The target is a contact-dependent growth inhibition system immunity protein from Streptomycetaceae.

Target sequence: MTRPVNRGRSIEELERERSPAPPADATRLVAAVHALRCQPIGELTVEAMRLLIRQDVGLRYLLPMAVELLQENPLAEGDLYPGDLLSAALSRDPAVWNKSPELRQVLCVIVSELVVVPPTLQEVIKQFRTASRCPGTAVAGGGVRSVGS

Starting antibody Fv, numbered sequentially along each chain: VH: EVQLQESGPSLVKPSQTLSLTCSVTGDLVRYYVWSWIRKFPGNKLEYMGYIDGRGSTDYHPSLKSRISITRDTSKNQYYLQLNSVTTEDTATYYCASRLRGVWGAGTTVTVSS VL: DIVLTQSPATLSVTPGDSVSLSCRASQSISFFLHWYQQKSHESPRLLIKYASWLASGIPSRFSGSGSGTDFTLSINSVETEDFGMYFCQQLVTDLHTFGGGTKLEIK

The two are predicted to dock like this:
Amino acid sequence: MTRPVNRGRSIEELERERSPAPPADATRLVAAVHALRCQPIGELTVEAMRLLIRQDVGLRYLLPMAVELLQENPLAEGDLYPGDLLSAALSRDPAVWNKSPELRQVLCVIVSELVVVPPTLQEVIKQFRTASRCPGTAVAGGGVRSVGS
Amino acid sequence: EVQLQESGPSLVKPSQTLSLTCSVTGDLVRYYVWSWIRKFPGNKLEYMGYIDGRGSTDYHPSLKSRISITRDTSKNQYYLQLNSVTTEDTATYYCASRLRGVWGAGTTVTVSS
Amino acid sequence: DIVLTQSPATLSVTPGDSVSLSCRASQSISFFLHWYQQKSHESPRLLIKYASWLASGIPSRFSGSGSGTDFTLSINSVETEDFGMYFCQQLVTDLHTFGGGTKLEIK
Repeated sequence: MTRPVNRGRSIEELERERSPAPPADATRLVAAVHALRCQPIGELTVEAMRLLIRQDVGLRYLLPMAVELLQENPLAEGDLYPGDLLSAALSRDPAVWNKSPELRQVLCVIVSELVVVPPTLQEVIKQFRTASRCPGTAVAGGGVRSVGS
Repeated sequence: EVQLQESGPSLVKPSQTLSLTCSVTGDLVRYYVWSWIRKFPGNKLEYMGYIDGRGSTDYHPSLKSRISITRDTSKNQYYLQLNSVTTEDTATYYCASRLRGVWGAGTTVTVSS
Repeated sequence: DIVLTQSPATLSVTPGDSVSLSCRASQSISFFLHWYQQKSHESPRLLIKYASWLASGIPSRFSGSGSGTDFTLSINSVETEDFGMYFCQQLVTDLHTFGGGTKLEIK
């Protein structure tokens, strides 16, 4: 279940947990994650969200925002390829979605509309549908696609 | 930002075929599912049908015998064809994204002698 | 077919009033419902996604609630630009259906 969140706050503020500064020899990834945890979540770019989500950082606050963006643009692109934000979201451990079953169901709908799936997304979409038991029969029974004439 | 724009005739005679074009910018037609929806006088909305990224279609049961939705991915357009129109087909016709809540401006088509 | 019944058909209010519009589905649609506003000579404007998610650029005086069969669009302190038609749309079936609409008009 998601609650309204002040998007003017950073992940660090929302979690009430300060991270120590990274060591001077930290990788670019470690340094980037630390910096992004300090930015207001409403100012995060598609790439910033992709990176943080891929690293399981701030998921409670970032997954709702990502799903909202993906509803409008399922193939939103960070720095890697079209749909790389979708890939980051879909590839989370299924247990993550148990805390947010509505978001899981919305993602099921989003991926169902991507009938022509870019090659970079085919496996992650297949795995997500299976793991999330995306409806093709129950409540979405009337949502089963027919082949048109 | 995705934008949709309908074009076509504003007047069609009974028994003729209504043909409309939806031009899409900001997204590629081939990747998404696109709808035709009409609003009758009196504000009743009817979902006419859709075309998906593979070109597969489904249509409102009352229209199946006379409707065709097609696309041209090289022009980034999709089309409505409604055969054998009657005055009951007078409506404002919209193209729309299926799930994202984005609609064209609409085009009013009157079916009259 | 999933039938969506909107009530009331017309709601006359004074700016500053708070109002609620109802959409009832003939069978469960979970939370798969969008709300739209349509003013004369304009395209429908998405207000609420998936029963309760405020769409981009929509003022916070709009909110949605409900799941299953009973859904509500609420407008806290109606403003003059809010007058117009309101429609709900279900997204469960491949062929979507719409409610008959509620006209919000000045008293």

All structures and outcomes here are computed predictions, plausible but untested by experiment.

## Design 1

What do heavy R30K and light F32L do?

Result: The modelled interface improves. Leucine keeps phenylalanine's contact with target V109, suggesting that a smaller hydrophobic side chain suffices, while heavy position 30 still only grazes target V116. The contacts don't explain the gain. Both substitutions enter the running best.

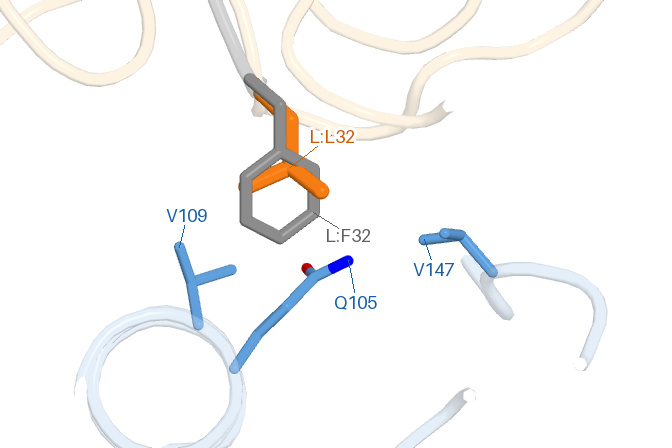
Light F32L, with the old side chain gray, the new one orange, and target Q105, V109 and V147 blue. The close-ups each come from a single predicted structure, whose polar contacts are dashed; some don't hold up in repeat predictions, and the text doesn't count them.

## Design 2

How do heavy G53S and light D94Y fare?

Result: The modelled interface deteriorates sharply. Serine rests against target V116, and tyrosine reaches target R145 through V147 and the S112 backbone, but light W53 loses target V106. Added contacts evidently need not help; losing glycine's flexibility may be the hidden cost.

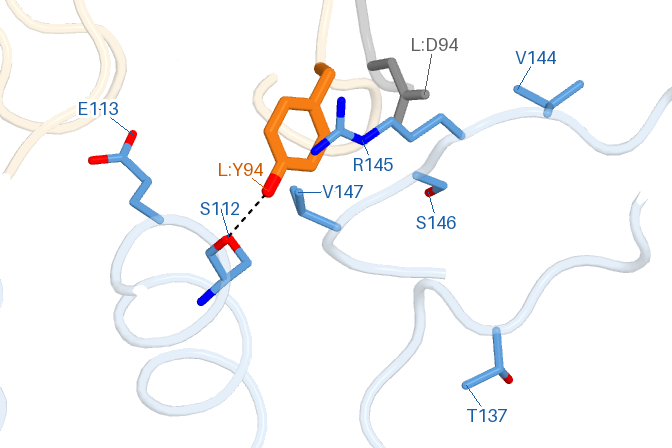
Light D94Y near target S112, R145, S146 and V147.

## Design 3

What about heavy G53H with light W53L and S56I?

Result: The modelled interface deteriorates severely, leaving no reliable pose. Previously, tryptophan covered a largely hydrophobic patch including target V67, L103 and V106, and serine hydrogen-bonded to target E72. Leucine offers less surface, and isoleucine's side chain cannot form that bond.

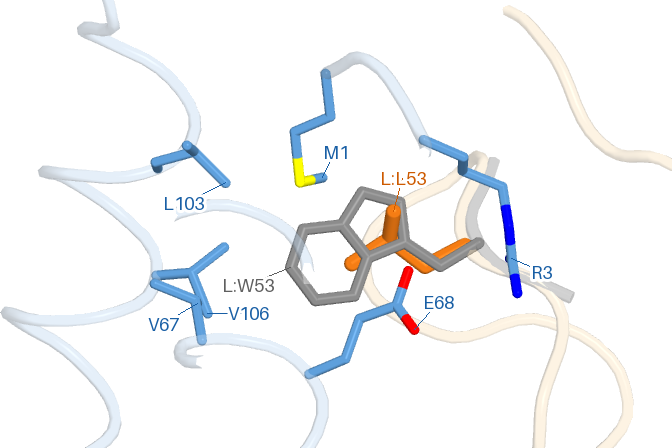
Light W53L, overlaid on the earlier pose, near target V67, E68, L103 and V106.

## Design 4

What follows from heavy K30L, Y50W and R100Y?

Result: The modelled interface deteriorates. Tyrosine stays against target P74 but lacks arginine's hydrogen bond to the target E72 backbone. Removing a positive charge near this acidic residue may also hurt. Leucine meets target V116, while tryptophan finds no steady partner.

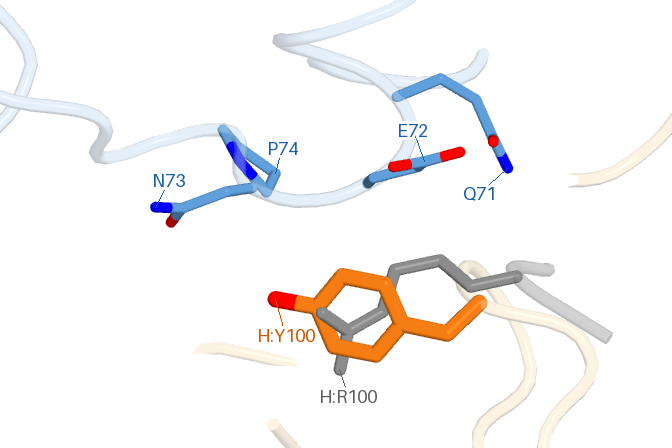
Heavy R100Y beside target Q71, E72 and P74.

## Design 5

Do heavy K30Q and light D94E make a difference?

Result: Together they make the modelled interface deteriorate. The longer glutamate hydrogen-bonds to the target backbone at R145 and S146, while glutamine remains peripheral. Losses elsewhere may outweigh those bonds: heavy Y32 leaves target L75, and heavy R100 leaves target Q71.

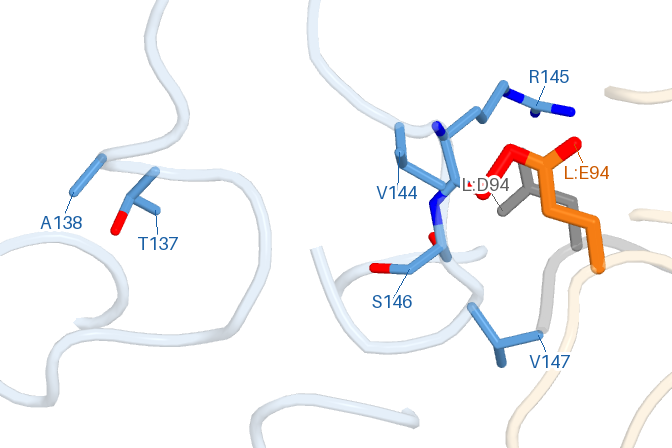
Light D94E beside target R145 and S146.

## Design 6

What happens with light L32F, V92F and D94Q?

Result: The modelled interface deteriorates greatly, and the antibody's placement becomes uncertain. Of the replaced residues, only leucine had a steady contact, with target V109. Two added rings might crowd these loops, but no substitution is isolated.

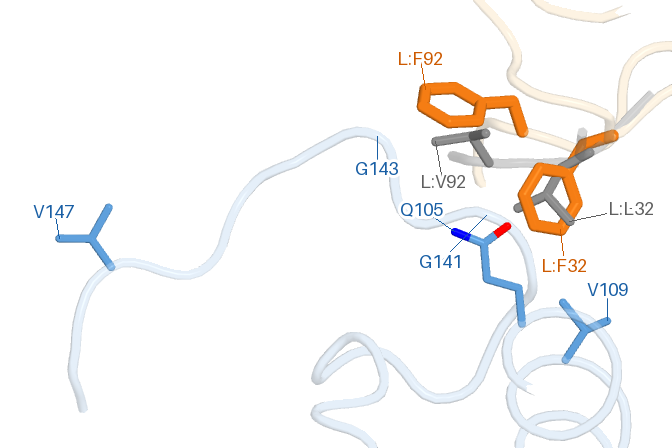
Light L32F and V92F with target Q105, V109 and V147.

## Design 7

How do light F31L, L91I and V92F compare?

Result: The modelled interface improves. Leucine touches target Q105 as well as E102, and isoleucine brushes target V109. Light position 92, previously unengaged, forms backbone-to-backbone hydrogen bonds with target G148 and S149. Heavy R100 also gains a salt bridge to target E113, although light S56 loses its bond to target E72. Credit cannot be divided, and all three join the running best.

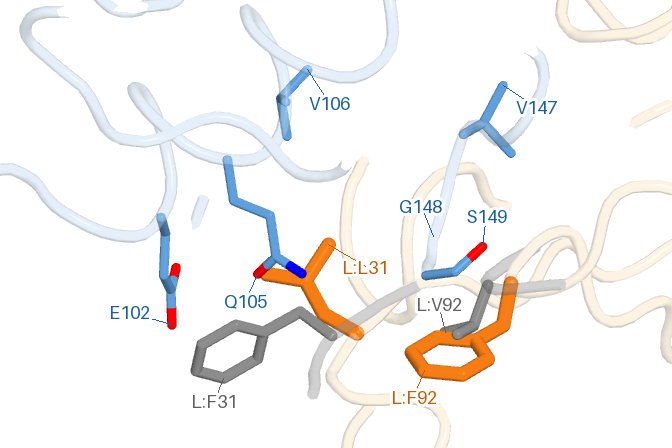
Light F31L and V92F with target E102, Q105, G148 and S149.

## Design 8

What comes of heavy V33Q and light I91F?

Result: This pair improves the modelled interface. Valine simply lay against target E113; glutamine keeps that contact and adds hydrogen bonds, including to the target backbone at S112 and E113. Its amide plausibly suits this exposed backbone, whereas light position 91 still only skims target V109. The running best takes both.

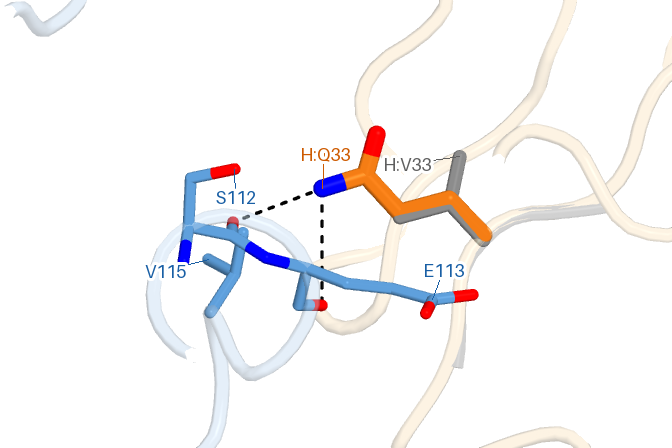
Heavy V33Q beside target S112, E113 and V115.

## Design 9

Where do heavy Y32F, Q33V and D52H lead?

Result: The modelled interface deteriorates markedly, and the pose moves. Valine gives up glutamine's hydrogen bonds, phenylalanine loses tyrosine's contacts with target L75 and E113, and histidine retains target V115. Heavy R100 also loses its salt bridge, suggesting that the polar network around target E113 matters.

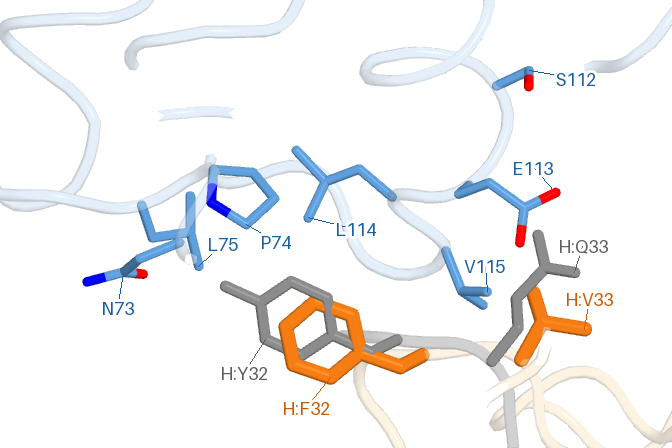
Heavy Y32F and Q33V near target P74, L75, S112 and E113.

## Design 10

What do heavy Y31F and L99Y change?

Result: The modelled interface holds about level, so the running best stays. Phenylalanine preserves contacts with target L75, V116 and P118, suggesting that the hydroxyl is dispensable. The new tyrosine keeps target E113 and adds V109, R145 and V147, without evident net benefit.

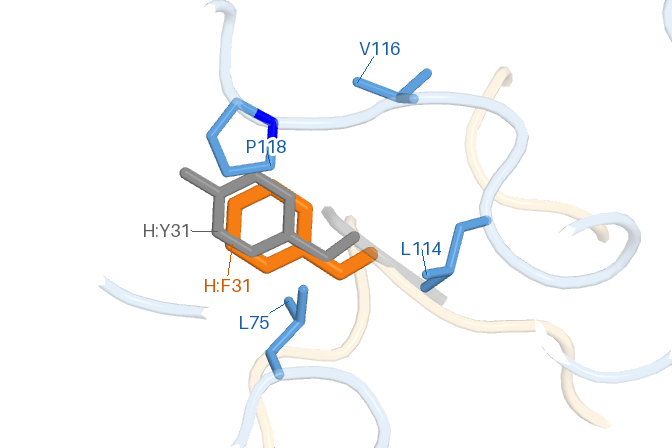
Heavy Y31F against target L75, V116 and P118.

## Design 11

How about heavy Y31S and Y32M?

Result: Here the modelled interface deteriorates. Serine loses the ring's contacts with target L75, V116 and P118. Methionine keeps target P74, E113 and L114 but also misses L75. This hydrophobic patch seems to prefer broad aromatic surfaces.

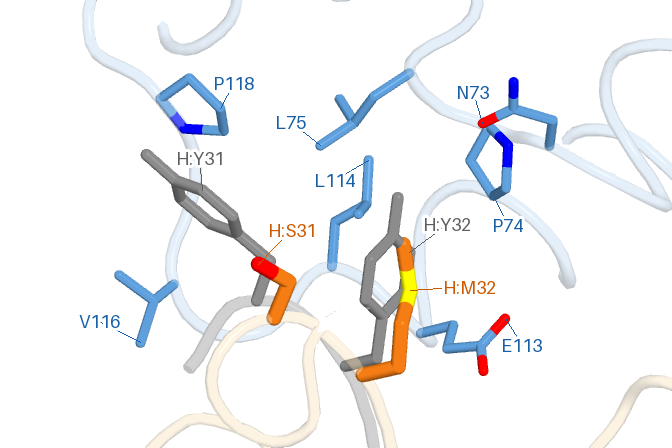
Heavy Y31S and Y32M near target P74, L75, L114 and P118.

## Design 12

What is the effect of heavy Y31D and Q33Y?

Result: The modelled interface deteriorates steeply, with no dependable pose. Aspartate puts a charge where a ring covered hydrophobic residues, and bulky tyrosine replaces the amide that bonded to the target backbone. Either could be responsible.

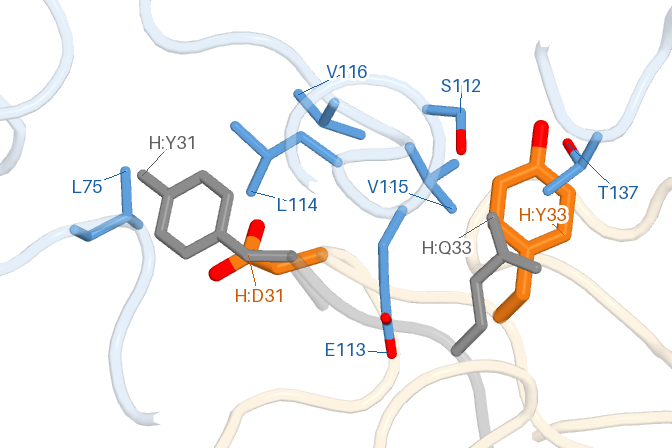
Heavy Y31D and Q33Y with target L75, S112, E113 and V116.

## Design 13

How does heavy G53A combine with light L54F and F91R?

Result: The modelled interface deteriorates severely, and no clear pose emerges. The replaced residues made only glancing contacts, which explain little. Altered loop shape or an awkwardly buried arginine are possibilities.

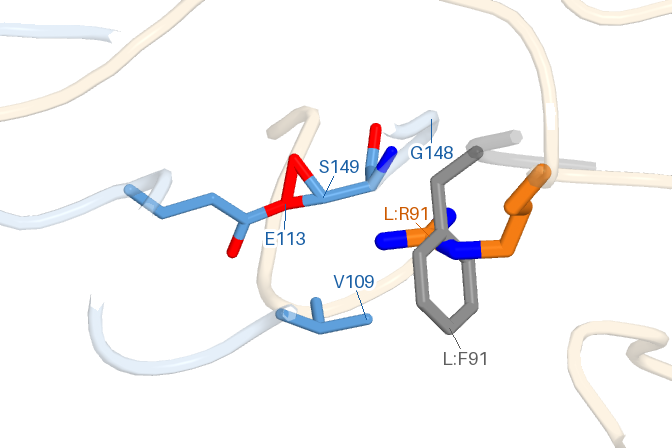
Light F91R with target V109, E113 and G148.

## Design 14

What do heavy Y32K and D52Y bring?

Result: A large deterioration of the modelled interface leaves the pose unresolved. Charged lysine probably substitutes poorly for a ring against target P74, L75 and L114, while tyrosine may crowd target V115, which the smaller aspartate touched.

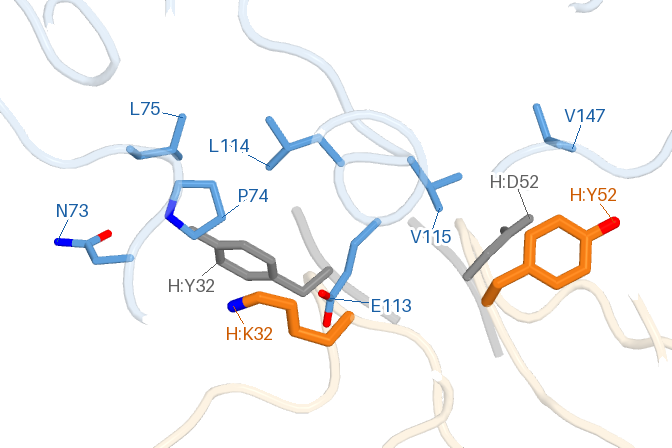
Heavy Y32K and D52Y with target P74, L75, L114 and V115.

## Design 15

What happens with heavy L99S and light Y50T?

Result: The modelled interface deteriorates substantially. Serine gains a hydrogen bond to target E113 and threonine one to target Q71, but tyrosine's contact with target V109 disappears. The antibody shifts, taking heavy Y31 and Y32 off target L75. The new bonds apparently cannot replace the lost packing.

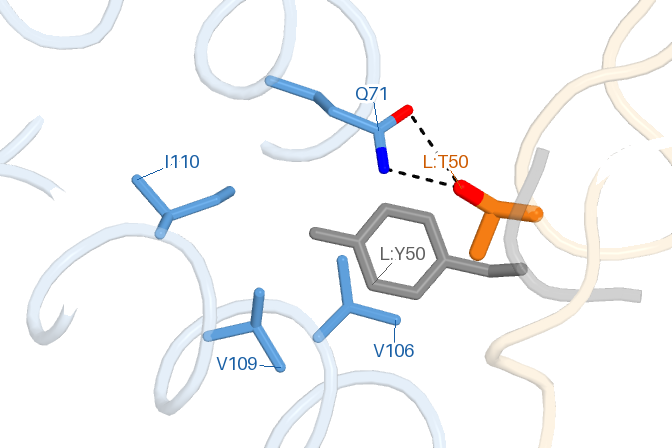
Light Y50T beside target Q71, V106 and V109.

## Design 16

How do heavy Q33N and G53F fare alongside light L31R?

Result: The modelled interface deteriorates sharply. The shorter asparagine bonds to target E113 but loses glutamine's backbone bonds. Phenylalanine meets target V115, and arginine touches target E102 and V106 without a salt bridge. In the altered pose, heavy Y31 loses target L75 and P118, which may add to the cost.

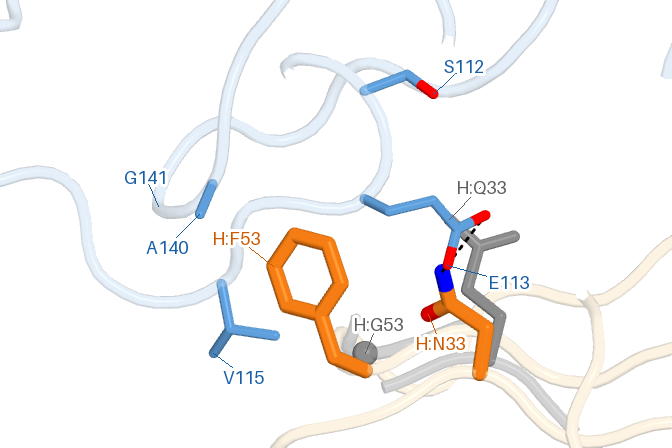
Heavy Q33N and G53F near target S112, E113 and V115, with the old binder overlaid on the new pose.

## What this target wants

Design 8 is best overall, with a confidently modelled interface greatly improved over the start. It carries heavy R30K and V33Q, plus light F31L, F32L, L91F and V92F.

Final sequence: VH: EVQLQESGPSLVKPSQTLSLTCSVTGDLVKYYQWSWIRKFPGNKLEYMGYIDGRGSTDYHPSLKSRISITRDTSKNQYYLQLNSVTTEDTATYYCASRLRGVWGAGTTVTVSS VL: DIVLTQSPATLSVTPGDSVSLSCRASQSISLLLHWYQQKSHESPRLLIKYASWLASGIPSRFSGSGSGTDFTLSINSVETEDFGMYFCQQFFTDLHTFGGGTKLEIK

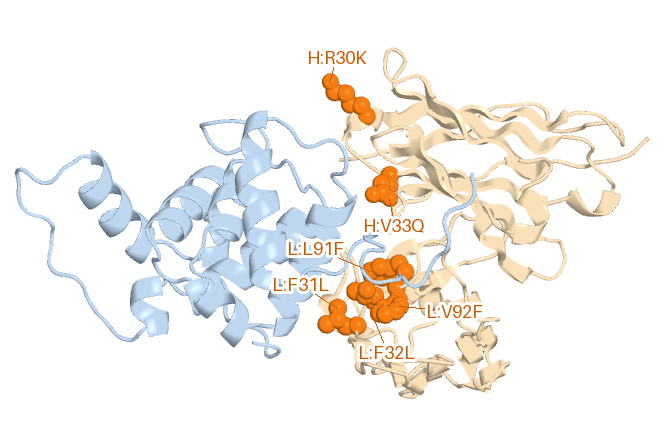
The final complex, with the target pale blue, the binder pale orange and side chains that differ from the start as orange spheres.

The predictions favor aromatic rings at heavy 31 and 32, covering target P74, L75, L114, V116 and P118. Beside these, they favor glutamine at heavy 33 to reach the target backbone, and arginine at heavy 100 to engage target E72 and E113.

On the light chain, they favor leucines at 31 and 32 against the target helix bearing E102, Q105 and V109. Light Y50 and W53 supply broad packing nearby, and light K49 pairs with target E72.

Designs fare worse in the model when they trade those rings for small or charged side chains, or replace heavy G53, although each such substitution comes with others. Extra contacts appear worthwhile only when the hydrophobic cover and the bonds around target E113 survive.